# Nanobody substitutions at the surface of V-type ATP synthase subunit F

A proline on a strand, flanked by leucines, marked the middle of this site on V-type ATP synthase subunit F from the Terrabacteria group. All structures and binding effects reported here were computed, and none was measured experimentally.

Target sequence: MDELVLFSNKSEAILFKAIGFLVHVVKDEEEITEILKELPKEVKVIAYDTFFTSFFTEYTKNQKQLYPLYLPLPFNTEDEGKAISEMKESIRKSIGIDLL

Starting nanobody sequence: EVQLVESGGGLVQAGGSLRLSCVASGITISNHQMAWYRQPPGNERDWVATILGAYKVYADSVKGRFTVSRDNAKNTLYLQMNSLEPEDTATYYCWDQYNGIWGQGTLVTVSS

The predicted pose of the binder on its target:
């Protein structure tokens, strides 16, 4: 359960708990920074709401690491089922983690 | 030596198309999360698109017009840019998340 983390500023992100994400609904970048300091070693994927793309671009641009993958995730009400399915399959193929 | 080299940029009229390439050497990128970014003149670097396997995600400003893809046999990442607008003028960079490396960039200029 602790392999997949999601950061979003939207309360509907809580629904991603149903497919195995540990969800952090955050208001700002300071909250993200504090959570990242204490991130468990078993975390393999950090999905982030594209609202936070600027933060995660700066956070990761000089880092070299196999894990975690930093994966942008758009939030909208259209076609999200297809995006989720493609994301689940790509995560499974890349790092071997099955999502619910 | 590990490096990413972008190419395919140039001058194009609005409404036109370009295909950018990012050739990787010293590593195999087939299992990597890769991305395209762009830096408009005088501005910050902006995210354009990300690819991990079949999962592809785009910035709202390019969705429907740009397509990211990968050819594993050629160890190459592509960005197909259609219906180009003057606002797409920028230096385009590819990025390999695993290695934390950037290409040198390729300039795209879209004239009205």
């Amino acid at each position: 359960m602790d392999e997949l983390v999601l950061f979003s500023n939207k309360s509907e992100a809580i629904l991603f708990k149903a497919i195995g994400f540990l969800v952090h609904v955050v208001k700002d970048e300071e909250e993200i920074t504090e959570i990242l300091k204490e991130l468990p070693k078993e975390v393999k994927v950090i999905a982030y709401d594209t609202f936070f793309t600027s933060f995660f671009t700066e956070y990761t641009k000089n880092q070299k690491q196999l894990y975690p993958l930093y994966l942008p995730l758009p939030f909208n009400t259209e076609d999200e089922g297809k995006a989720i399915s493609e994301m689940k399959e790509s995560i499974r193929k890349s790092i071997g983690i099955d999502l619910l | 030596e590990v490096q990413l080299v972008e190419s395919g940029g140039g001058l194009v009229q609005a409404g036109g198309s370009l295909r950018l390439s990012c050739v990787a050497s010293g590593i195999t990128i087939s299992n990597h999360q890769m991305a395209w970014y762009r830096q408009p003149p005088g501005n910050e670097r902006d995210w354009v698109a990300t690819i991990l396997g079949a999962y592809k995600v785009y910035a709202d400003s390019v969705k429907g017009r740009f397509t990211v893809s990968r050819d594993n046999a050629k160890n190459t990442l592509y960005l197909q840019m259609n219906s180009l607008e003057p606002e797409d003028t920028a230096t385009y960079y590819c990025w390999d998340q695993y290695n934390g490396i950037w290409g040198q960039g390729t300039l795209v200029t879209v004239s009205s």

Numbering runs sequentially along each chain, without an antibody scheme. The nanobody's CDR2 loop lay against that proline, target P72, and the helix around target S90. Its CDR3 loop and framework reached the helix and loop from target T57 to P68. Each mutant was made from the current lead, initially the starting design, and compared with it.

## The central strand and adjoining loop

The prediction for V57->M was a large drop in binding. Binder V57 in CDR2 had packed against target P72 and P74, whereas the mutant could not be docked reliably. A compact, branched side chain may fit these rigid rings better than a long, flexible one.

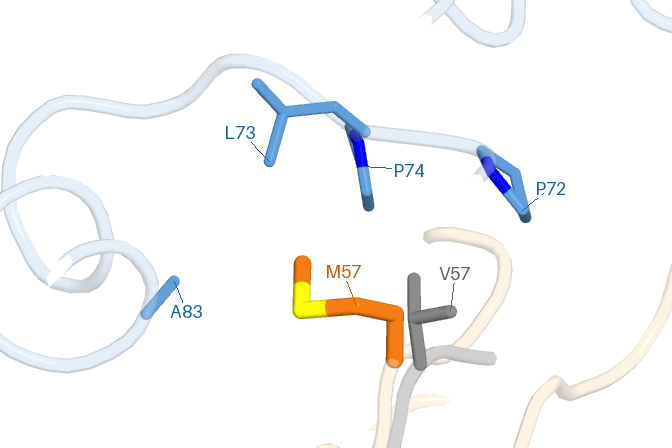
V57->M is shown with the old side chain in gray, the new one in orange, and target P72, L73, P74 and A83 in blue. Dashes in these pictures mark polar contacts in a single prediction; the text counts only contacts that most of the models share.

When Q97->K and G100->Q were introduced into CDR3, predicted affinity fell. Binder K97 kept the glutamine's contacts with target P68 and L69 and added a hydrogen bond to the Q65 backbone, while binder Q100 packed against target Q63 and K64. However, binder Y55 lost contact with target L71, and binder W102 lost its hydrogen bond to the target K61 backbone. The local gains may have displaced other parts of the interface.

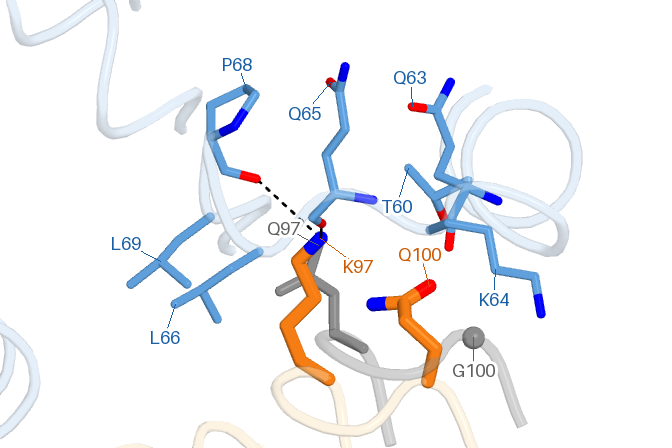
Q97->K and G100->Q are shown with target Q63, K64, Q65, P68 and L69.

For Y55->F, predicted binding was far lower. Binder Y55 in CDR2 had packed against target L71, E86 and M87, with hydrogen bonds from its side chain to the P72 backbone and from its backbone to S90. The mutant had no dependable binding mode. Since phenylalanine lacks only the hydroxyl, the bond to target P72 probably helped fix the loop in place.

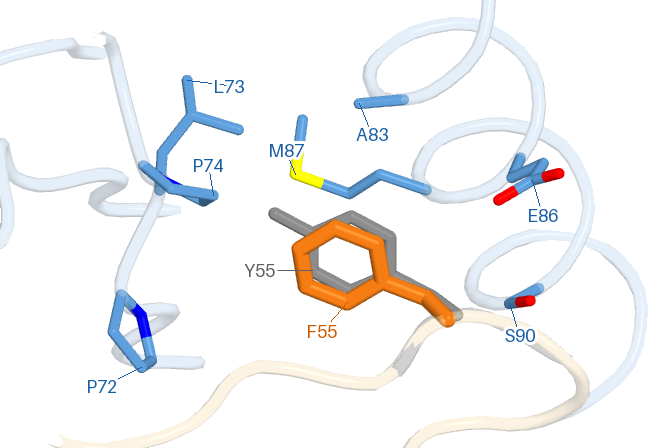
Y55->F is shown with target P72, E86, M87 and S90.

## Between the strand and the S90 helix

Overall, the mutant with L52->A and Y98->N was predicted to bind much more weakly. Binder L52 in CDR2 had rested on target L71, S90 and S94, and binder Y98 in CDR3 on target L66. Both substitutions removed nonpolar surface, and either could explain the absence of a well-defined complex.

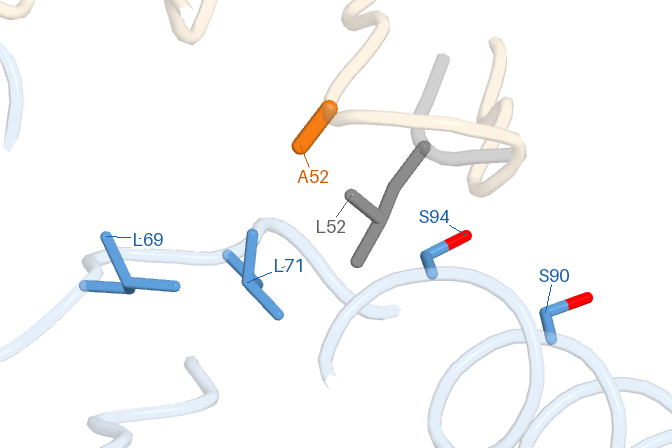
L52->A is shown with target L69, L71, S90 and S94.

The computed result for L52->S with W95->Y was much poorer binding. Serine put a small polar group where leucine had met target L71, and tyrosine shrank the CDR3 ring that had lain on target T60. The mutant's placement was uncertain, and the two effects could not be separated.

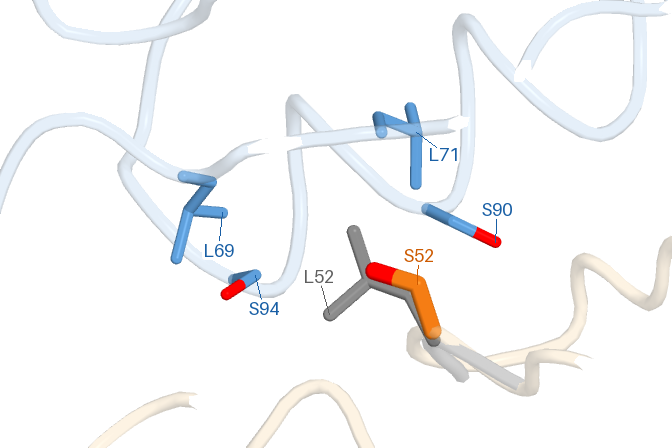
The L52->S mutant is overlaid on the earlier design's pose, with target L69, L71, S90 and S94.

The forecast for N31->L with Y55->K was a steep decline in binding, without a reliable docking geometry. Binder N31 in CDR1 had only grazed target S94. Lysine at 55 removed the ring and hydroxyl and brought charge to a partly nonpolar patch, making it the likelier, though unproven, cause.

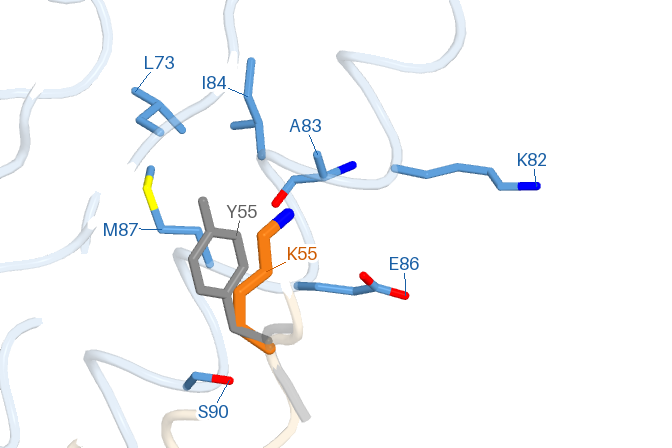
The Y55->K mutant is overlaid on the earlier design's pose, with target L73, A83, E86, M87 and S90.

With L52->W and N99->E in the binder, predicted affinity rose, and this mutant became the current lead. Binder W52 retained the leucine's contacts and extended to target L69, I91 and I95, suggesting that the hydrophobic groove between strand and helix had room for a larger ring. In CDR3, where asparagine had made no persistent contact, binder E99 formed a salt bridge with target K64. Binder K56 also gained a backbone hydrogen bond to target E86, and binder E44 no longer sat near the like-charged target E58.

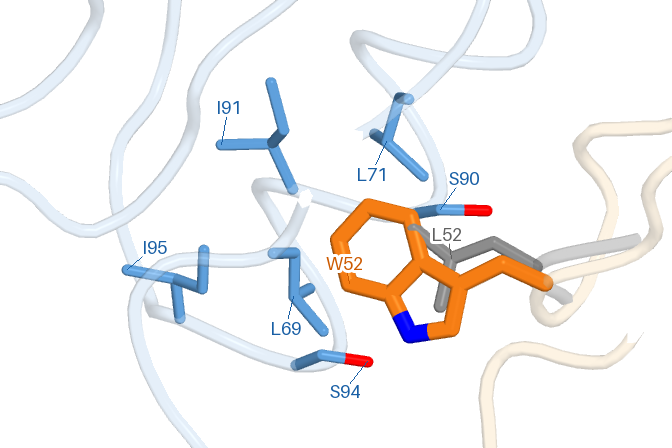
L52->W is shown with target L69, L71, S90, I91, S94 and I95.

## The helices on either side

For Y55->S with G100->L, modelled binding was sharply lower, and no convincing complex emerged. Serine retained a hydroxyl but was probably too short to reach the target P72 backbone or cover L71, A83, E86 and M87. Leucine also added bulk where binder G100 had just brushed target K61 and Q63.

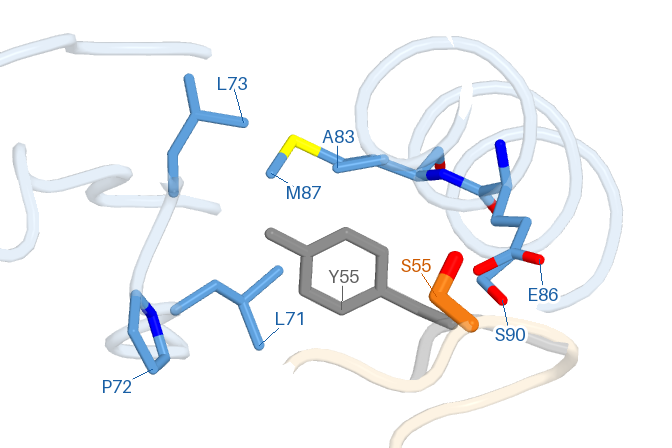
The Y55->S mutant is overlaid on the earlier design's pose, with target L71, P72, A83, E86 and M87.

On balance, the W95->G mutant was expected to bind far more weakly. The substitution removed the whole side chain that had packed on target T60, and the binder had no trustworthy placement. The tryptophan may support both this contact and the base of CDR3.

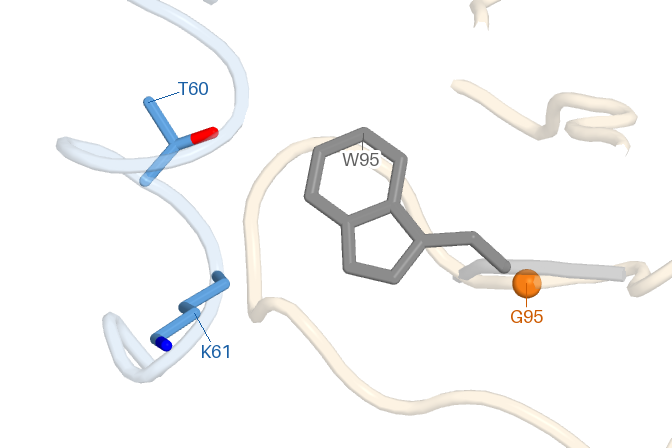
The W95->G mutant is overlaid on the earlier design's pose, with target T60 and K61.

The predicted outcome of W52->T with G100->L was much poorer binding, with the docking left unresolved. Threonine was presumably too small to span the groove from target L69 to I95 as tryptophan had. Added bulk at binder position 100 may also have contributed.

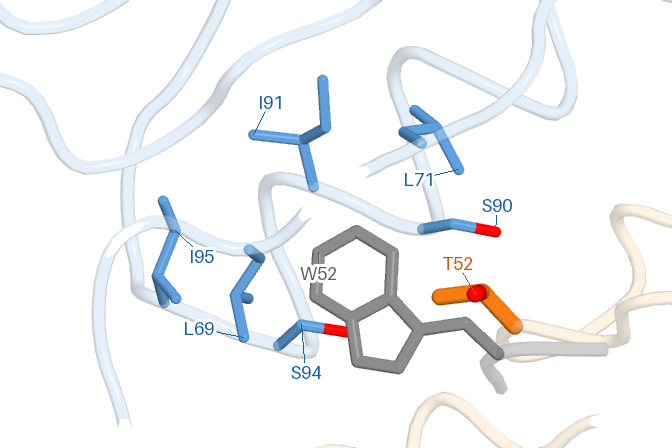
W52->T is shown with target L69, L71, S90, I91, S94 and I95.

## The edges of CDR2 and CDR3

The prediction for G53->L was essentially unchanged binding. Leucine packed against target S90, which the CDR2 glycine had scarcely reached. The position tolerated bulk, but this contact brought no evident benefit, and the substitution was not kept.

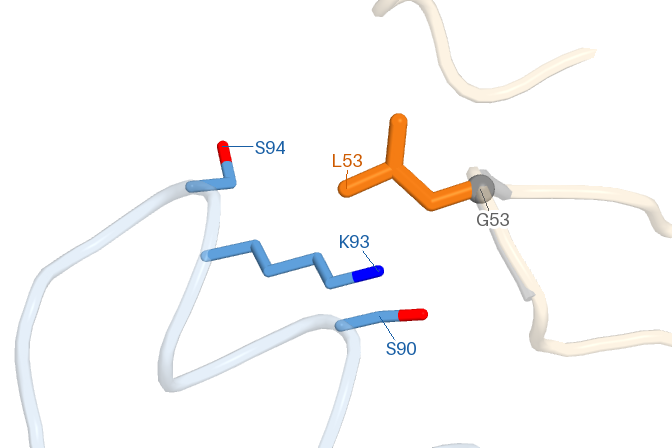
G53->L is shown with target S90, K93 and S94.

When E99->W was introduced, predicted affinity held, and the current lead was retained. The salt bridge to target K64 gave way to marginal contact, and binder Y37 lost a hydrogen bond to target T57. The bridge therefore seemed dispensable, which pointed indirectly to binder W52 as the main source of the earlier gain.

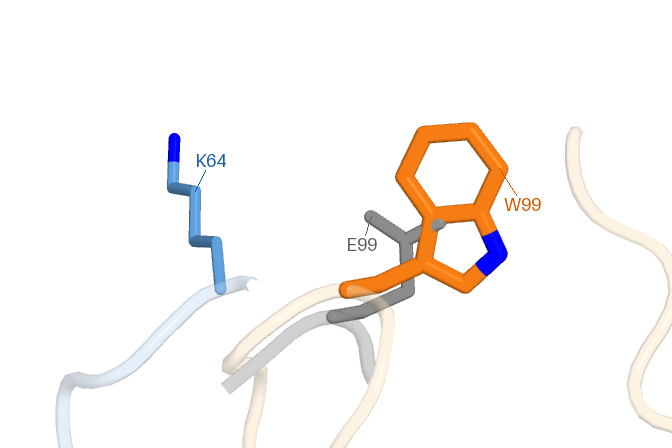
E99->W is shown with target K64.

For Y98->R, predicted binding was higher, and the mutant became the current lead. Arginine still packed against target L66, presumably through its aliphatic stem, but lacked the tyrosine's packing and backbone hydrogen bond with target Q65. The bond from binder Y37 to target T57 also disappeared. These contacts did not explain the improvement.

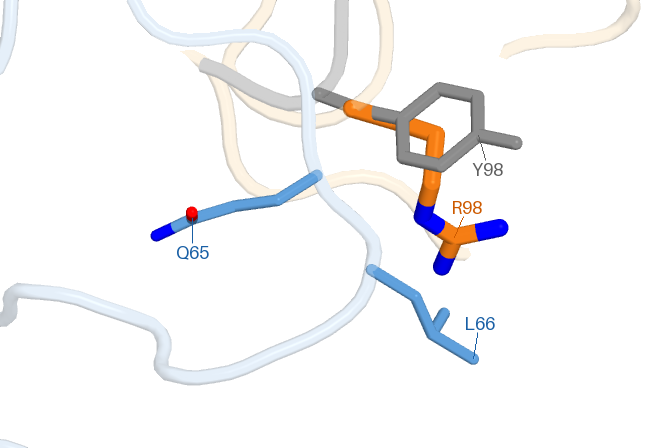
Y98->R is shown with target Q65 and L66.

## Around target P72 and K61

Taken together, T50->V and Y55->Q were predicted to weaken binding greatly, leaving no credible binding mode. Valine preserved the shape of binder T50, which had packed on target P72, but removed its hydroxyl. Glutamine can form hydrogen bonds but lacks tyrosine's rigid ring. Earlier results implicated position 55, although neither substitution was isolated.

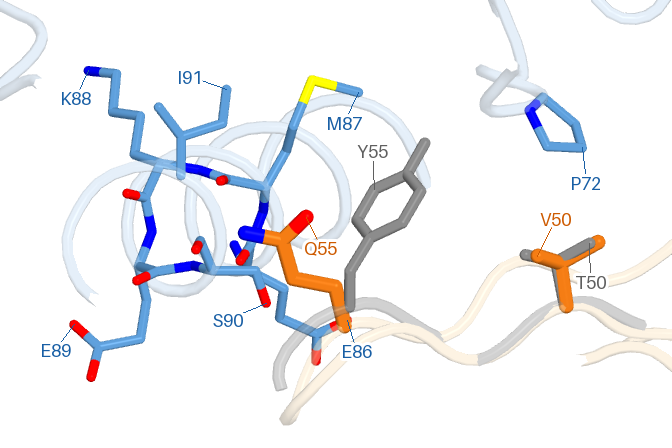
The mutant with Y55->Q and T50->V is overlaid on the earlier design's pose, with target P72, E86, M87 and S90.

The computed result for K56->N with W95->Y was far poorer binding. Binder N56 kept the backbone hydrogen bond to target E86. Binder Y95 bonded to the backbone of target T60 and N62, but lost the tryptophan's packing on T60 and its bond to the K61 backbone. Binder W102 also lost its hold on target K61. New hydrogen bonds from binder Y37 and Q97 apparently did not offset the disruption.

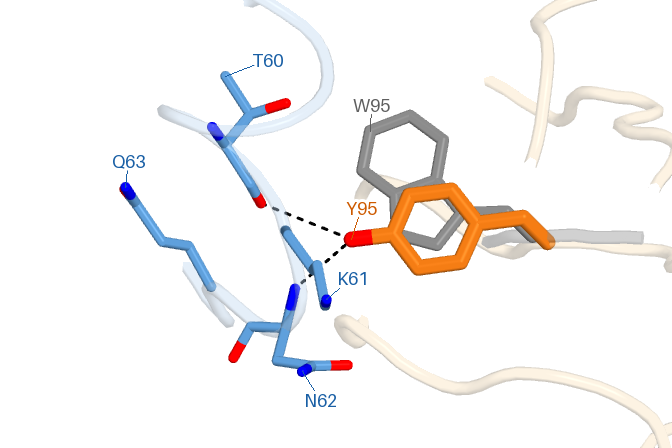
W95->Y is shown with target T60, K61, N62 and Q63.

The forecast for Y55->L with R98->Q was a large fall in binding. Binder L55 still packed on target L71, A83, E86 and M87, but the hydrogen bonds to P72 and S90 vanished, as did the one from binder K56 to target E86. Binder Q98 contacted target L66 and L69. As with phenylalanine, nonpolar bulk alone seemed insufficient at 55, although losing the arginine may also have mattered.

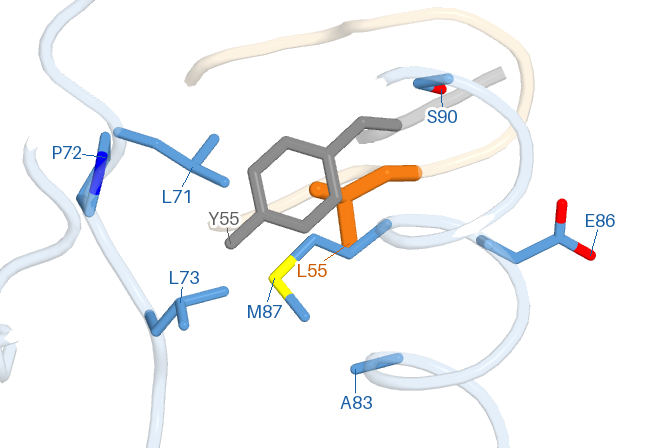
Y55->L is shown with target L71, P72, A83, E86, M87 and S90.

With Q33->P and G53->I in the binder, predicted affinity rose, and the mutant became the current lead. Binder P33 in CDR1 gave up the glutamine's hydrogen bond to the target Y70 backbone but packed on L69 as well as L71. Binder Q97 now bonded to that backbone in place of Q65. Binder I53 covered target S90, K93 and S94, well beyond the glycine's reach. Broader nonpolar packing was a plausible explanation, but neither substitution could be credited alone.

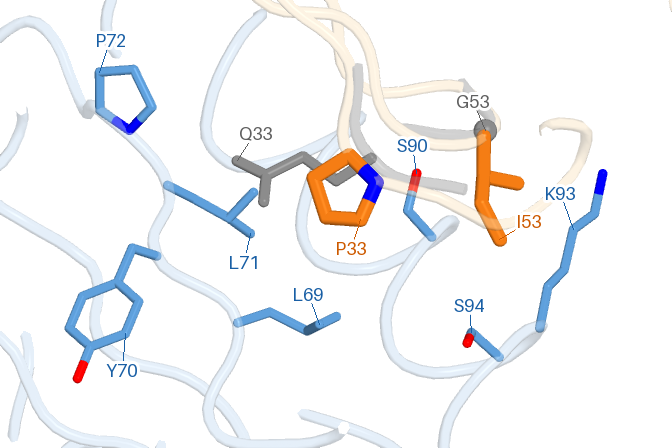
Q33->P and G53->I are shown with target L69, Y70, L71, S90, K93 and S94.

For G100->M, predicted binding was lower, and the substitution was not kept. Methionine packed along target K61 through K64, which glycine had only skimmed. Meanwhile, binder W95 lost its hydrogen bond to the target K61 backbone, and binder W52 lost contact with target I95. A side chain here may push the binder out of its preferred position.

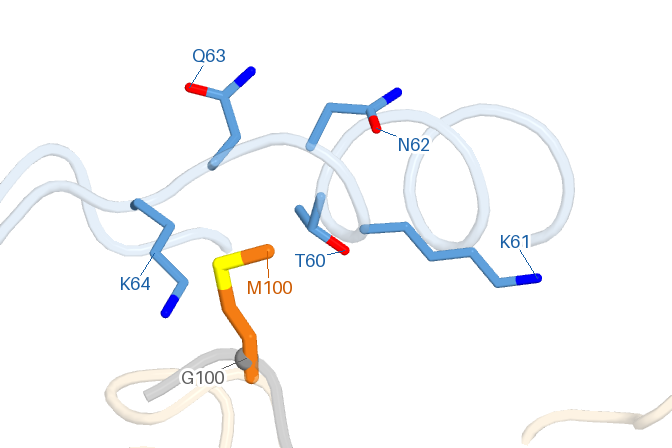
G100->M is shown with target T60, K61, N62, Q63 and K64.

## The complete interface

The best design overall carried Q33->P, L52->W, G53->I, Y98->R and N99->E. It was predicted to bind far better than the starting nanobody, with a confidently modelled interface.

Final nanobody sequence: EVQLVESGGGLVQAGGSLRLSCVASGITISNHPMAWYRQPPGNERDWVATIWIAYKVYADSVKGRFTVSRDNAKNTLYLQMNSLEPEDTATYYCWDQREGIWGQGTLVTVSS

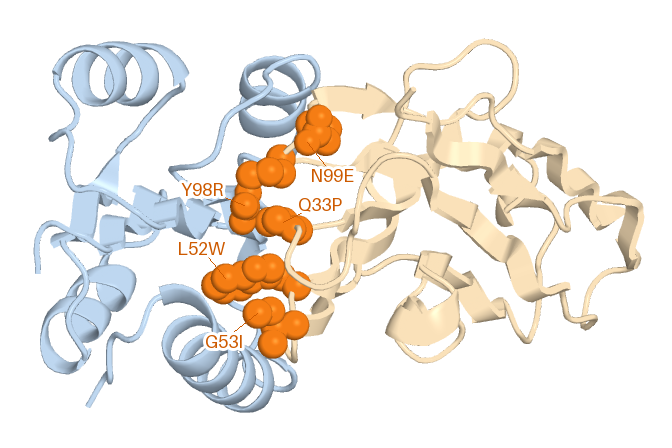
The final complex is shown with the target in pale blue, the binder in pale orange, and side chains that differ from the start as orange spheres.

The predictions favored aromatic anchors at three binder positions. Tyrosine at 55 combined packing near target M87 with a hydrogen bond to the P72 backbone. Tryptophan at 52 filled the groove lined by target L69, L71, I91 and I95, and tryptophan at 95 held target T60 and K61 alongside framework W102. Around them, the predictions favored compact valine at 57, arginine at 98, and proline at 33 paired with isoleucine at 53. Binder position 99 accepted either glutamate or tryptophan.

The changes to avoid, by these predictions, were replacing binder Y55 or W95, lengthening V57 to methionine, shrinking position 52, and adding bulk at G100, although the evidence against small residues at 52 came only from paired substitutions. Extra contacts appeared useful only when the anchors stayed in place.